The target is a universal stress protein from Nitrososphaerota: MLIKFSLVITLIYFLSINYRYYIMEKIKTILVPMDGSKNSFKALTKAIFLAKKCNSSITALFVLHTAFDNPNMIYIPQTQNELKKVEKFLATAKTQVTKNSIKFKKEIVFGHEAKEIIDFAQKGKFDLIVIGARGRGTIKQMLLGSVSNTIVHSSQVPVLVIK

The starting nanobody, numbered sequentially along its chain, is: EVQLVESGGGLVQPGGSLRLSCTASGMIGKILAMGWYRQAPGNQRELAATILSLGSTKYADSVKGRFTISRDKNTVYLQMNSLKPEDTAVYYCHLLTLSESFDLYNYWGQGTQVTVSS

Folding the sequences together gives this model.
């Protein structure tokens, strides 16, 4: 009985240590879709924590979702103003990530939010998507916003949802 | 200076096919989208098809299943099959770019006429 108990404790400890090294090895690139909301910055904070543990890089992705479906919106001041706001919050994200000695990239793509996030993560061979549970305009009664729900359901890349 | 050079328009019978091409040249920033808008006489310019920087495509409902957009570097192609008289329009190449200073730019071709008539 004592020999078996000691072996079990030793094996559990050994497996726990090896599992931690294995996880750290596999998460090298983290994608953080951001919309500038408080929830997207919560997701960034958790991504920074994981990146420090796993020695990962972080890419912040903004999806510009306006105007390409509208034939009359060729030069849109609202879109330009929105993009200047995006520039500001991405600069804040860069500062937070780089002060933790983590490699940072920013990316902007045009399209449908969930689809472009899924495609970007897969084509870029990202190891993890870290995303807020809700974004701008999400009803507080919902557990997941429409973008986060779609990503969780359809992504082949692992997804961590931050509530 | 950014230039868009279009080709491939013309006159075709109903049910026929045409292939449009457009090449972007000059000091191009980050390409966000390339595509085709069309304008029939008396109508507003409308989206026909666009391809995004990651390869995702968007089509007008009226052309879905008949038109196929593709891109190779700075050149966008529109394969137009099963053409109908309703497709008669001037087709404008469109390029959406993002500068390093986060400015959006829209560029338009001069337009190429597509006419579908019996």
């Amino acid at each position: 009985m004592l020999i078996k108990f000691s072996l079990v404790i030793t094996l559990i400890y050994f497996l726990s240590i090896n599992y931690r090294y294995y996880i750290m090895e596999k998460i090298k690139t983290i994608l953080v879709p951001m919309d500038g909301s408080k929830n997207s910055f919560k997701a960034l904070t958790k991504a920074i924590f994981l990146a420090k543990k796993c020695n990962s890089s972080i890419t912040a992705l903004f999806v510009l979702h306006t105007a390409f479906d509208n034939p009359n919106m060729i030069y849109i001041p609202q879109t330009q103003n929105e993009l200047k706001k995006v520039e500001k919050f991405l600069a804040t994200a860069k500062t937070q990530v780089t002060k933790n000695s983590i490699k940072f990239k920013k990316e902007i793509v045009f399209g449908h939010e969930a689809k472009e996030i899924i495609d970007f993560a897969q084509k870029g061979k990202f190891d993890l998507i870290v995303i807020g549970a809700r974004g701008r305009g999400t009803i507080k009664q919902m557990l997941l916003g429409s973008v986060s729900n779609t990503i969780v359901h359809s992504s082949q890349v692992p997804v961590l949802v931050i509530k | 200076e950014v230039q868009l050079v279009e080709s491939g328009g013309g006159l075709v019978q109903p049910g026929g096919s045409l292939r449009l091409s457009c090449t972007a040249s000059g000091m191009i920033g980050k390409i966000l989208a390339m595509g085709w808008y069309r304008q029939a006489p008396g109508n507003q310019r409308e989206l026909a098809a666009t391809i995004l920087s990651l390869g995702s495509t968007k089509y007008a409902d009226s052309v879905k299943g008949r038109f196929t957009i593709s891109r190779d570097k700075n050149t966008v192609y529109l394969q137009m099959n099963s053409l109908k008289p309703e497709d008669t329009a001037v087709y404008y190449c469109h390029l959406l770019t993002l500068s390093e200073s986060f400015d959006l730019y829209n560029y338009w071709g001069q337009g190429t006429q597509v006419t579908v008539s019996s």

Every structure and every effect on binding described here comes from computational prediction, not from measurement.

The first trial makes the change F102R in the binder's CDR3. The phenylalanine lies among target residues L83, E87, L90, K106 and I108, and its backbone hydrogen bonds to Q80. Predicted affinity decreases sharply, and the binder can no longer be placed reliably. Arginine probably brings a charge into a largely nonpolar site that cannot repay the cost of stripping away its water.

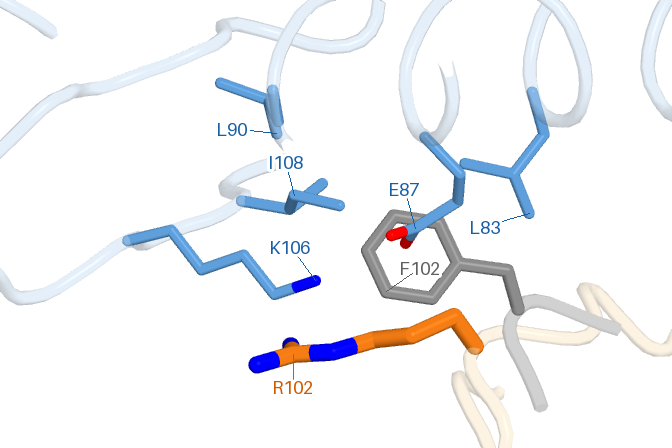
F102R, with the old side chain in gray, the new one in orange and target residues L83, E87, L90, K106 and I108 in blue. These views use one predicted model apiece and draw its polar contacts as dashes; the text goes by what most predictions agree on, which may be fewer bonds.

Trial 2 applies L52F+L54G to CDR2. L52 rests on target F110, while L54 touches target V109 and F120 and makes a backbone hydrogen bond to K123. The modelled interface deteriorates. F52 reaches target F68, F110 and G111, but G54 only grazes E116. Either the lost leucine packing or the added bulk at 52 could be responsible.

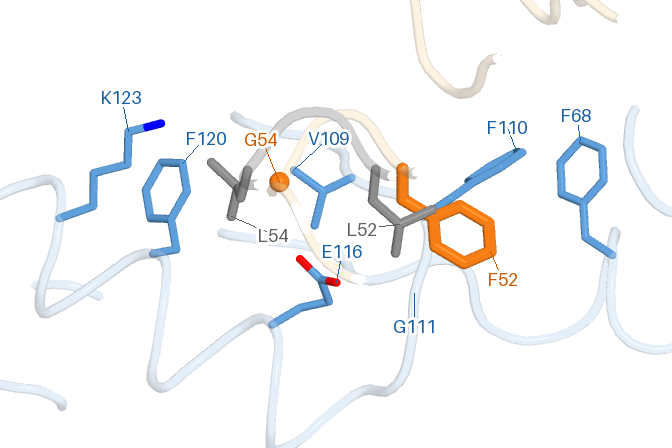
L52F+L54G beside target F68, V109, F110 and F120.

In trial 3, N106P replaces a CDR3 asparagine that lies against target Y75. The change is predicted to stabilize the complex and is carried forward. Proline keeps the tyrosine contact, although binder D103 loses a hydrogen bond to target Q80. Proline rings sit well on aromatic faces, and this one may also stiffen the loop.

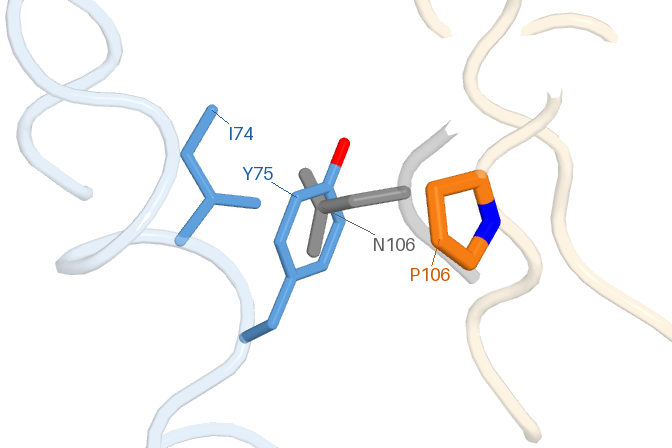
N106P with target I74 and Y75.

Trial 4, L52G, removes the CDR2 side chain that rests on target F110. Predicted affinity increases, and the best design so far now carries L52G+N106P. Glycine scarcely touches F110, but binder L32, A33 and W108 gain contacts with target I108, F110 and Y75, respectively. Removing the leucine seems to let neighbouring parts of the binder settle closer.

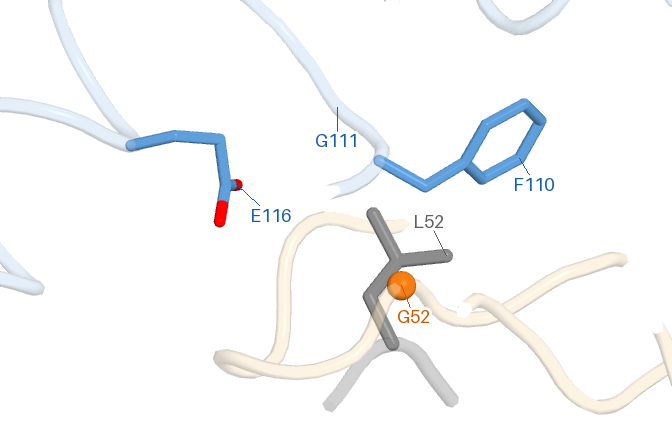
L52G near target F110, G111 and E116.

Trial 5 tests K58F, at a CDR2 lysine that lies along target F68 and P71. The variant is inferior by the score. The ring touches target D69 and P71 but not F68. A flexible, positive side chain plausibly suits this mixed aromatic and acidic patch better.

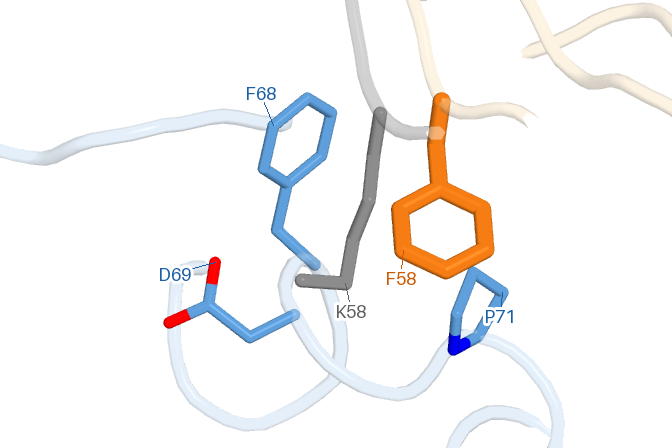
K58F with target F68, D69 and P71.

Trial 6 combines F102A+L104F in CDR3. F102 now contacts target V86, E87, L90, K106 and I108, L104 touches target L83, and both backbones hydrogen bond to Q80. The design is predicted to bind far worse, and no dependable binding geometry emerges. Alanine would leave the phenylalanine's site mostly empty, but this trial cannot separate that effect from the extra bulk at 104.

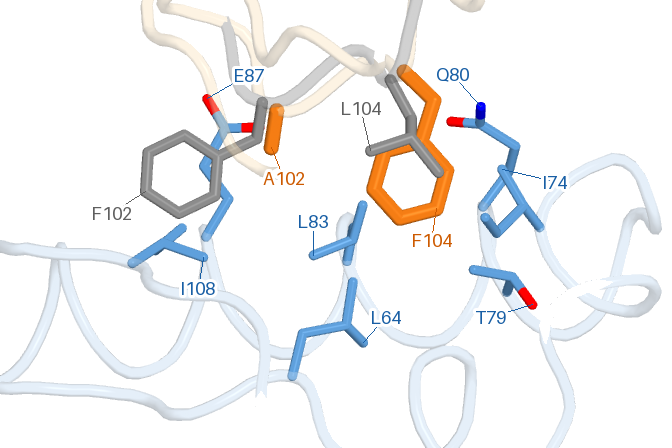
F102A+L104F among target L64, Q80, L83, E87 and I108.

Trial 7 moves to CDR1 with K30Y+A33Y. K30 forms a salt bridge with target E107, touches I108 and hydrogen bonds to its backbone, while A33 sits against target F110. The modelled interface deteriorates severely, leaving the binder's position uncertain. Tyrosine cannot replace the ion pair at 30 and may not fit at 33, so either change could account for the result.

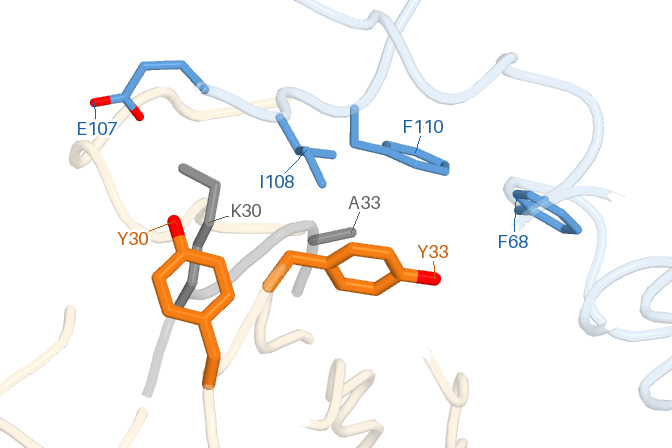
K30Y+A33Y beside target E107, I108 and F110.

Trial 8 makes L104F alone, replacing the leucine that touches target L83. This is predicted to destabilize the complex greatly. The ring reaches target L64, I74, Q80 and L83, but the backbone hydrogen bonds from binder positions 102 and 104 to Q80 disappear, as does the contact of F102 with target V86. The larger residue apparently gains its contacts by displacing the loop, and could by itself explain the outcome of trial 6.

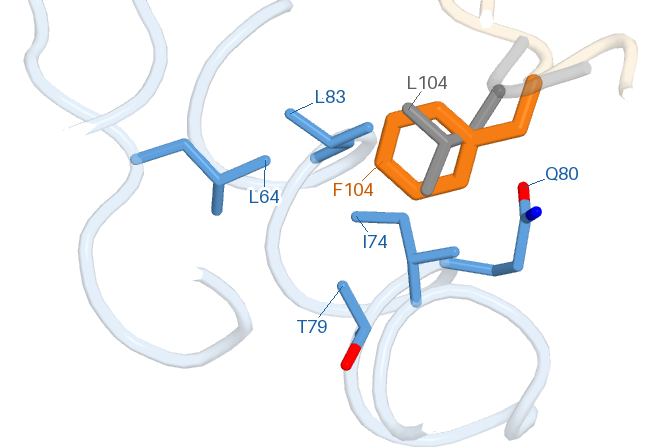
L104F among target L64, I74, Q80 and L83.

In trial 9, T57R alters a CDR2 threonine that only brushes target F68. Predicted affinity is essentially unchanged, and the change is not kept. Arginine makes only glancing contact with target F68 and H112, which suggests that it lies mostly outside the interface.

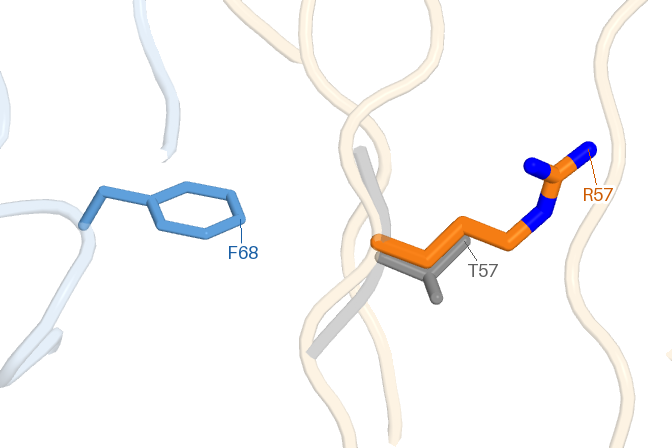
T57R near target F68.

Trial 10, S101G, concerns a CDR3 serine whose backbone hydrogen bonds to target K84. The two designs are about level by the score, so serine stays. Glycine makes the same bond, as is reasonable for an interaction that needs no side chain.

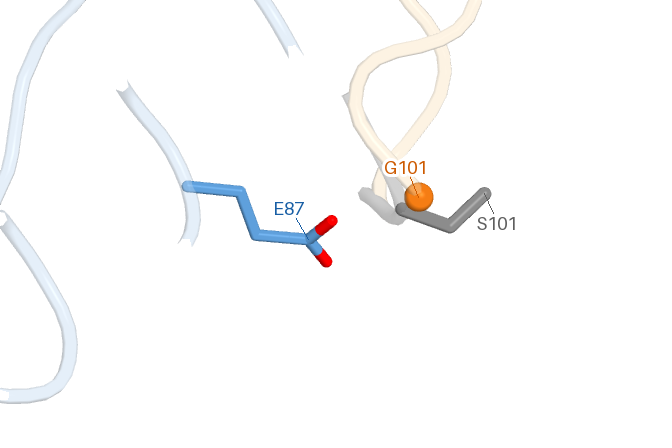
S101G near target E87.

Trial 11 pairs A33L+L54I, where the alanine touches target F110 and the leucine touches target V109 and F120. Predicted affinity decreases. L33 still meets F110, whereas I54 exchanges V109 for target D119 and makes a backbone hydrogen bond to K123. Framework contacts also rearrange, with binder W108 moving from target Y75 to P71. The whole binder may have shifted to accommodate one or both changes.

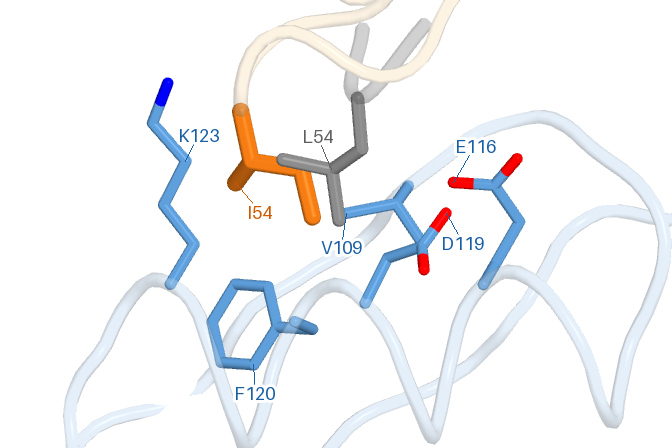
L54I with target V109, D119, F120 and K123.

Trial 12 makes T57W, again at the threonine on the edge of target F68. The modelled interface is neither clearly better nor worse, and threonine is retained. Even tryptophan hardly reaches F68, while binder L32 loses its contact with target I108. The side chain at 57 appears to matter little.

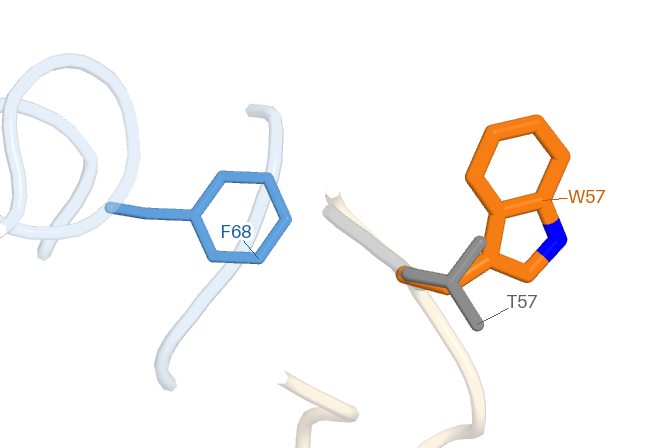
T57W near target F68.

In trial 13, L32D replaces a CDR1 leucine that leans on target I108. The variant is far inferior by the score and has no well-defined placement. A carboxylate is probably too costly to bury against this hydrophobic stretch of strand.

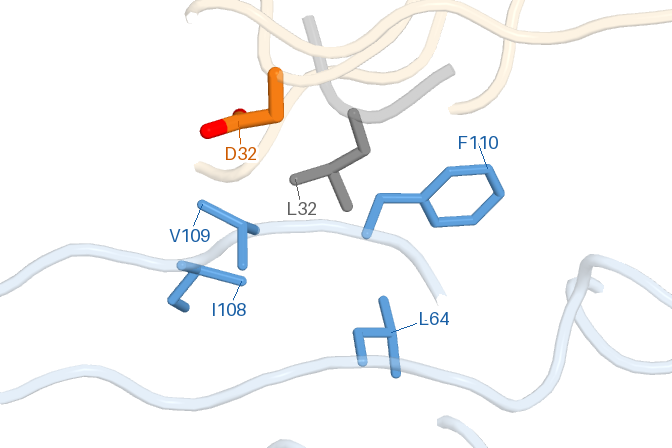
L32D beside target I108, V109 and F110.

Trial 14 introduces L54F+S56N in CDR2. L54 contacts target V109 and F120, and S56 hydrogen bonds to target E116. The pair is predicted to bind worse. The new residues preserve these interactions, with F54 adding a backbone hydrogen bond to target K123 and N56 lying against E116, so the contacts do not explain the loss.

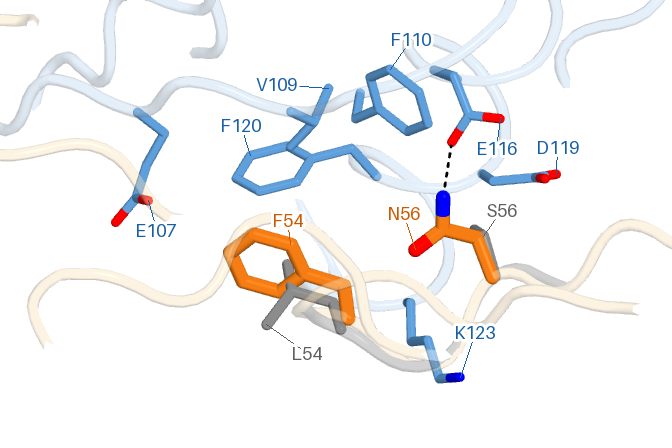
L54F+S56N with target V109, E116, F120 and K123, the old binder superimposed on the new pose.

Trial 15 combines G55K+L98V. G55, in CDR2, has no consistent contact with the target, and L98, in CDR3, touches target I108. The modelled interface improves, and both changes join the best design so far. K55 lies against target D119 and V98 keeps the I108 contact. Binder S53 now touches target V109 and hydrogen bonds to the F110 backbone, although binder L104 loses its bond to Q80. A positive charge near aspartate may help, as may a closer approach allowed by valine, but neither change is tested alone.

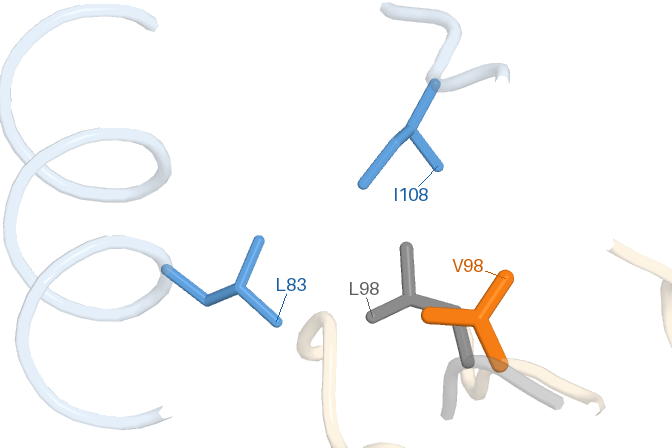
L98V with target L83 and I108.

Trial 16, F102H, replaces the ring lodged among target V86, E87, L90, K106 and I108. Predicted affinity decreases steeply, and the complex has no trustworthy arrangement. Histidine is aromatic but smaller and more polar, so the site seems to need hydrophobic bulk as well as a flat shape.

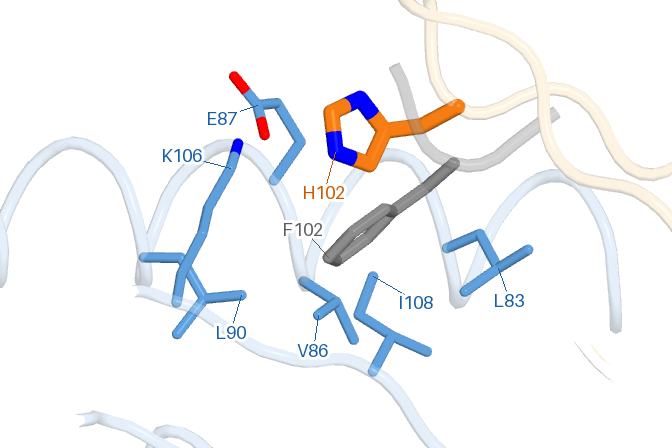
F102H among target V86, E87, L90, K106 and I108.

Trial 17 makes L96F, at a CDR3 leucine that bridges target I74 and F110. The change is predicted to destabilize the complex. Phenylalanine keeps both partners, and binder F102 and L104 regain contacts with target L83 and Q80, respectively. However, binder S56 and T57 lose interactions with target H112, and D103 loses its hydrogen bond to Q80. The larger ring may tilt CDR2 away from the target.

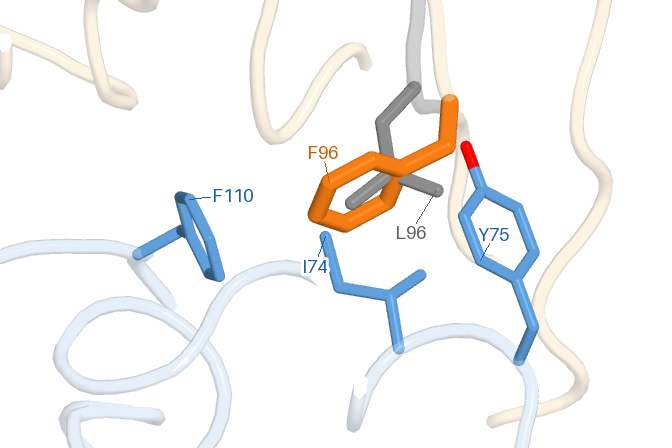
L96F beside target I74, Y75 and F110.

The best design overall carries L52G+G55K+L98V+N106P, has a confidently modelled interface and is predicted to bind far better than the starting nanobody: EVQLVESGGGLVQPGGSLRLSCTASGMIGKILAMGWYRQAPGNQRELAATIGSLKSTKYADSVKGRFTISRDKNTVYLQMNSLKPEDTAVYYCHLLTVSESFDLYPYWGQGTQVTVSS

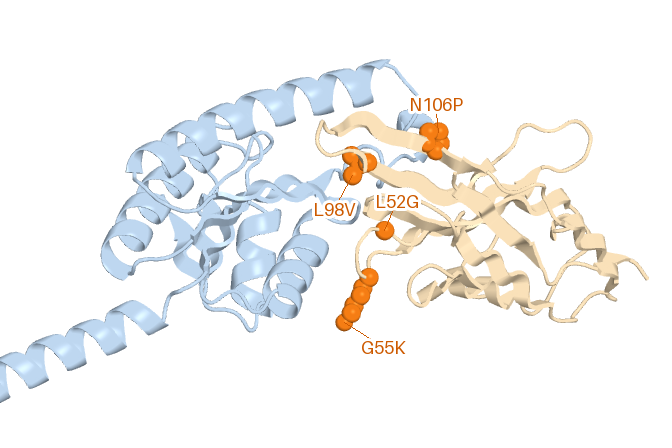
The final complex, with the target in pale blue, the binder in pale orange and the side chains that differ from the start as orange spheres.

The predictions favor a binder that fits closely over the target's E107 to F110 strand and the helices beside it. In CDR3 they favor phenylalanine at 102, set among target V86, L90 and I108, with aliphatic residues at 96, 98 and 104 and proline at 106 against target Y75. In CDR1 they favor hydrophobic L32 on the strand. Binder K30, paired with target E107, and the small A33, against target F110, also appear worth keeping, though both are changed only in combinations.

In CDR2 the favored arrangement has glycine at 52, S53 bonded to the target's F110 backbone, leucine at 54 against target F120, lysine at 55 beside target D119, and S56 bonded to target E116. The evidence at 54 to 56 likewise comes from paired changes. Lysine is preferred to phenylalanine at 58, while binder positions 57 and 101 tolerate the substitutions tried without benefit.

The predictions disfavor charged or polar replacements at binder positions 32 and 102, and enlargement of leucine to phenylalanine at 96 or, above all, 104. On this surface a larger side chain can add contacts and still lower predicted affinity, while a smaller one can improve the modelled fit of its neighbours.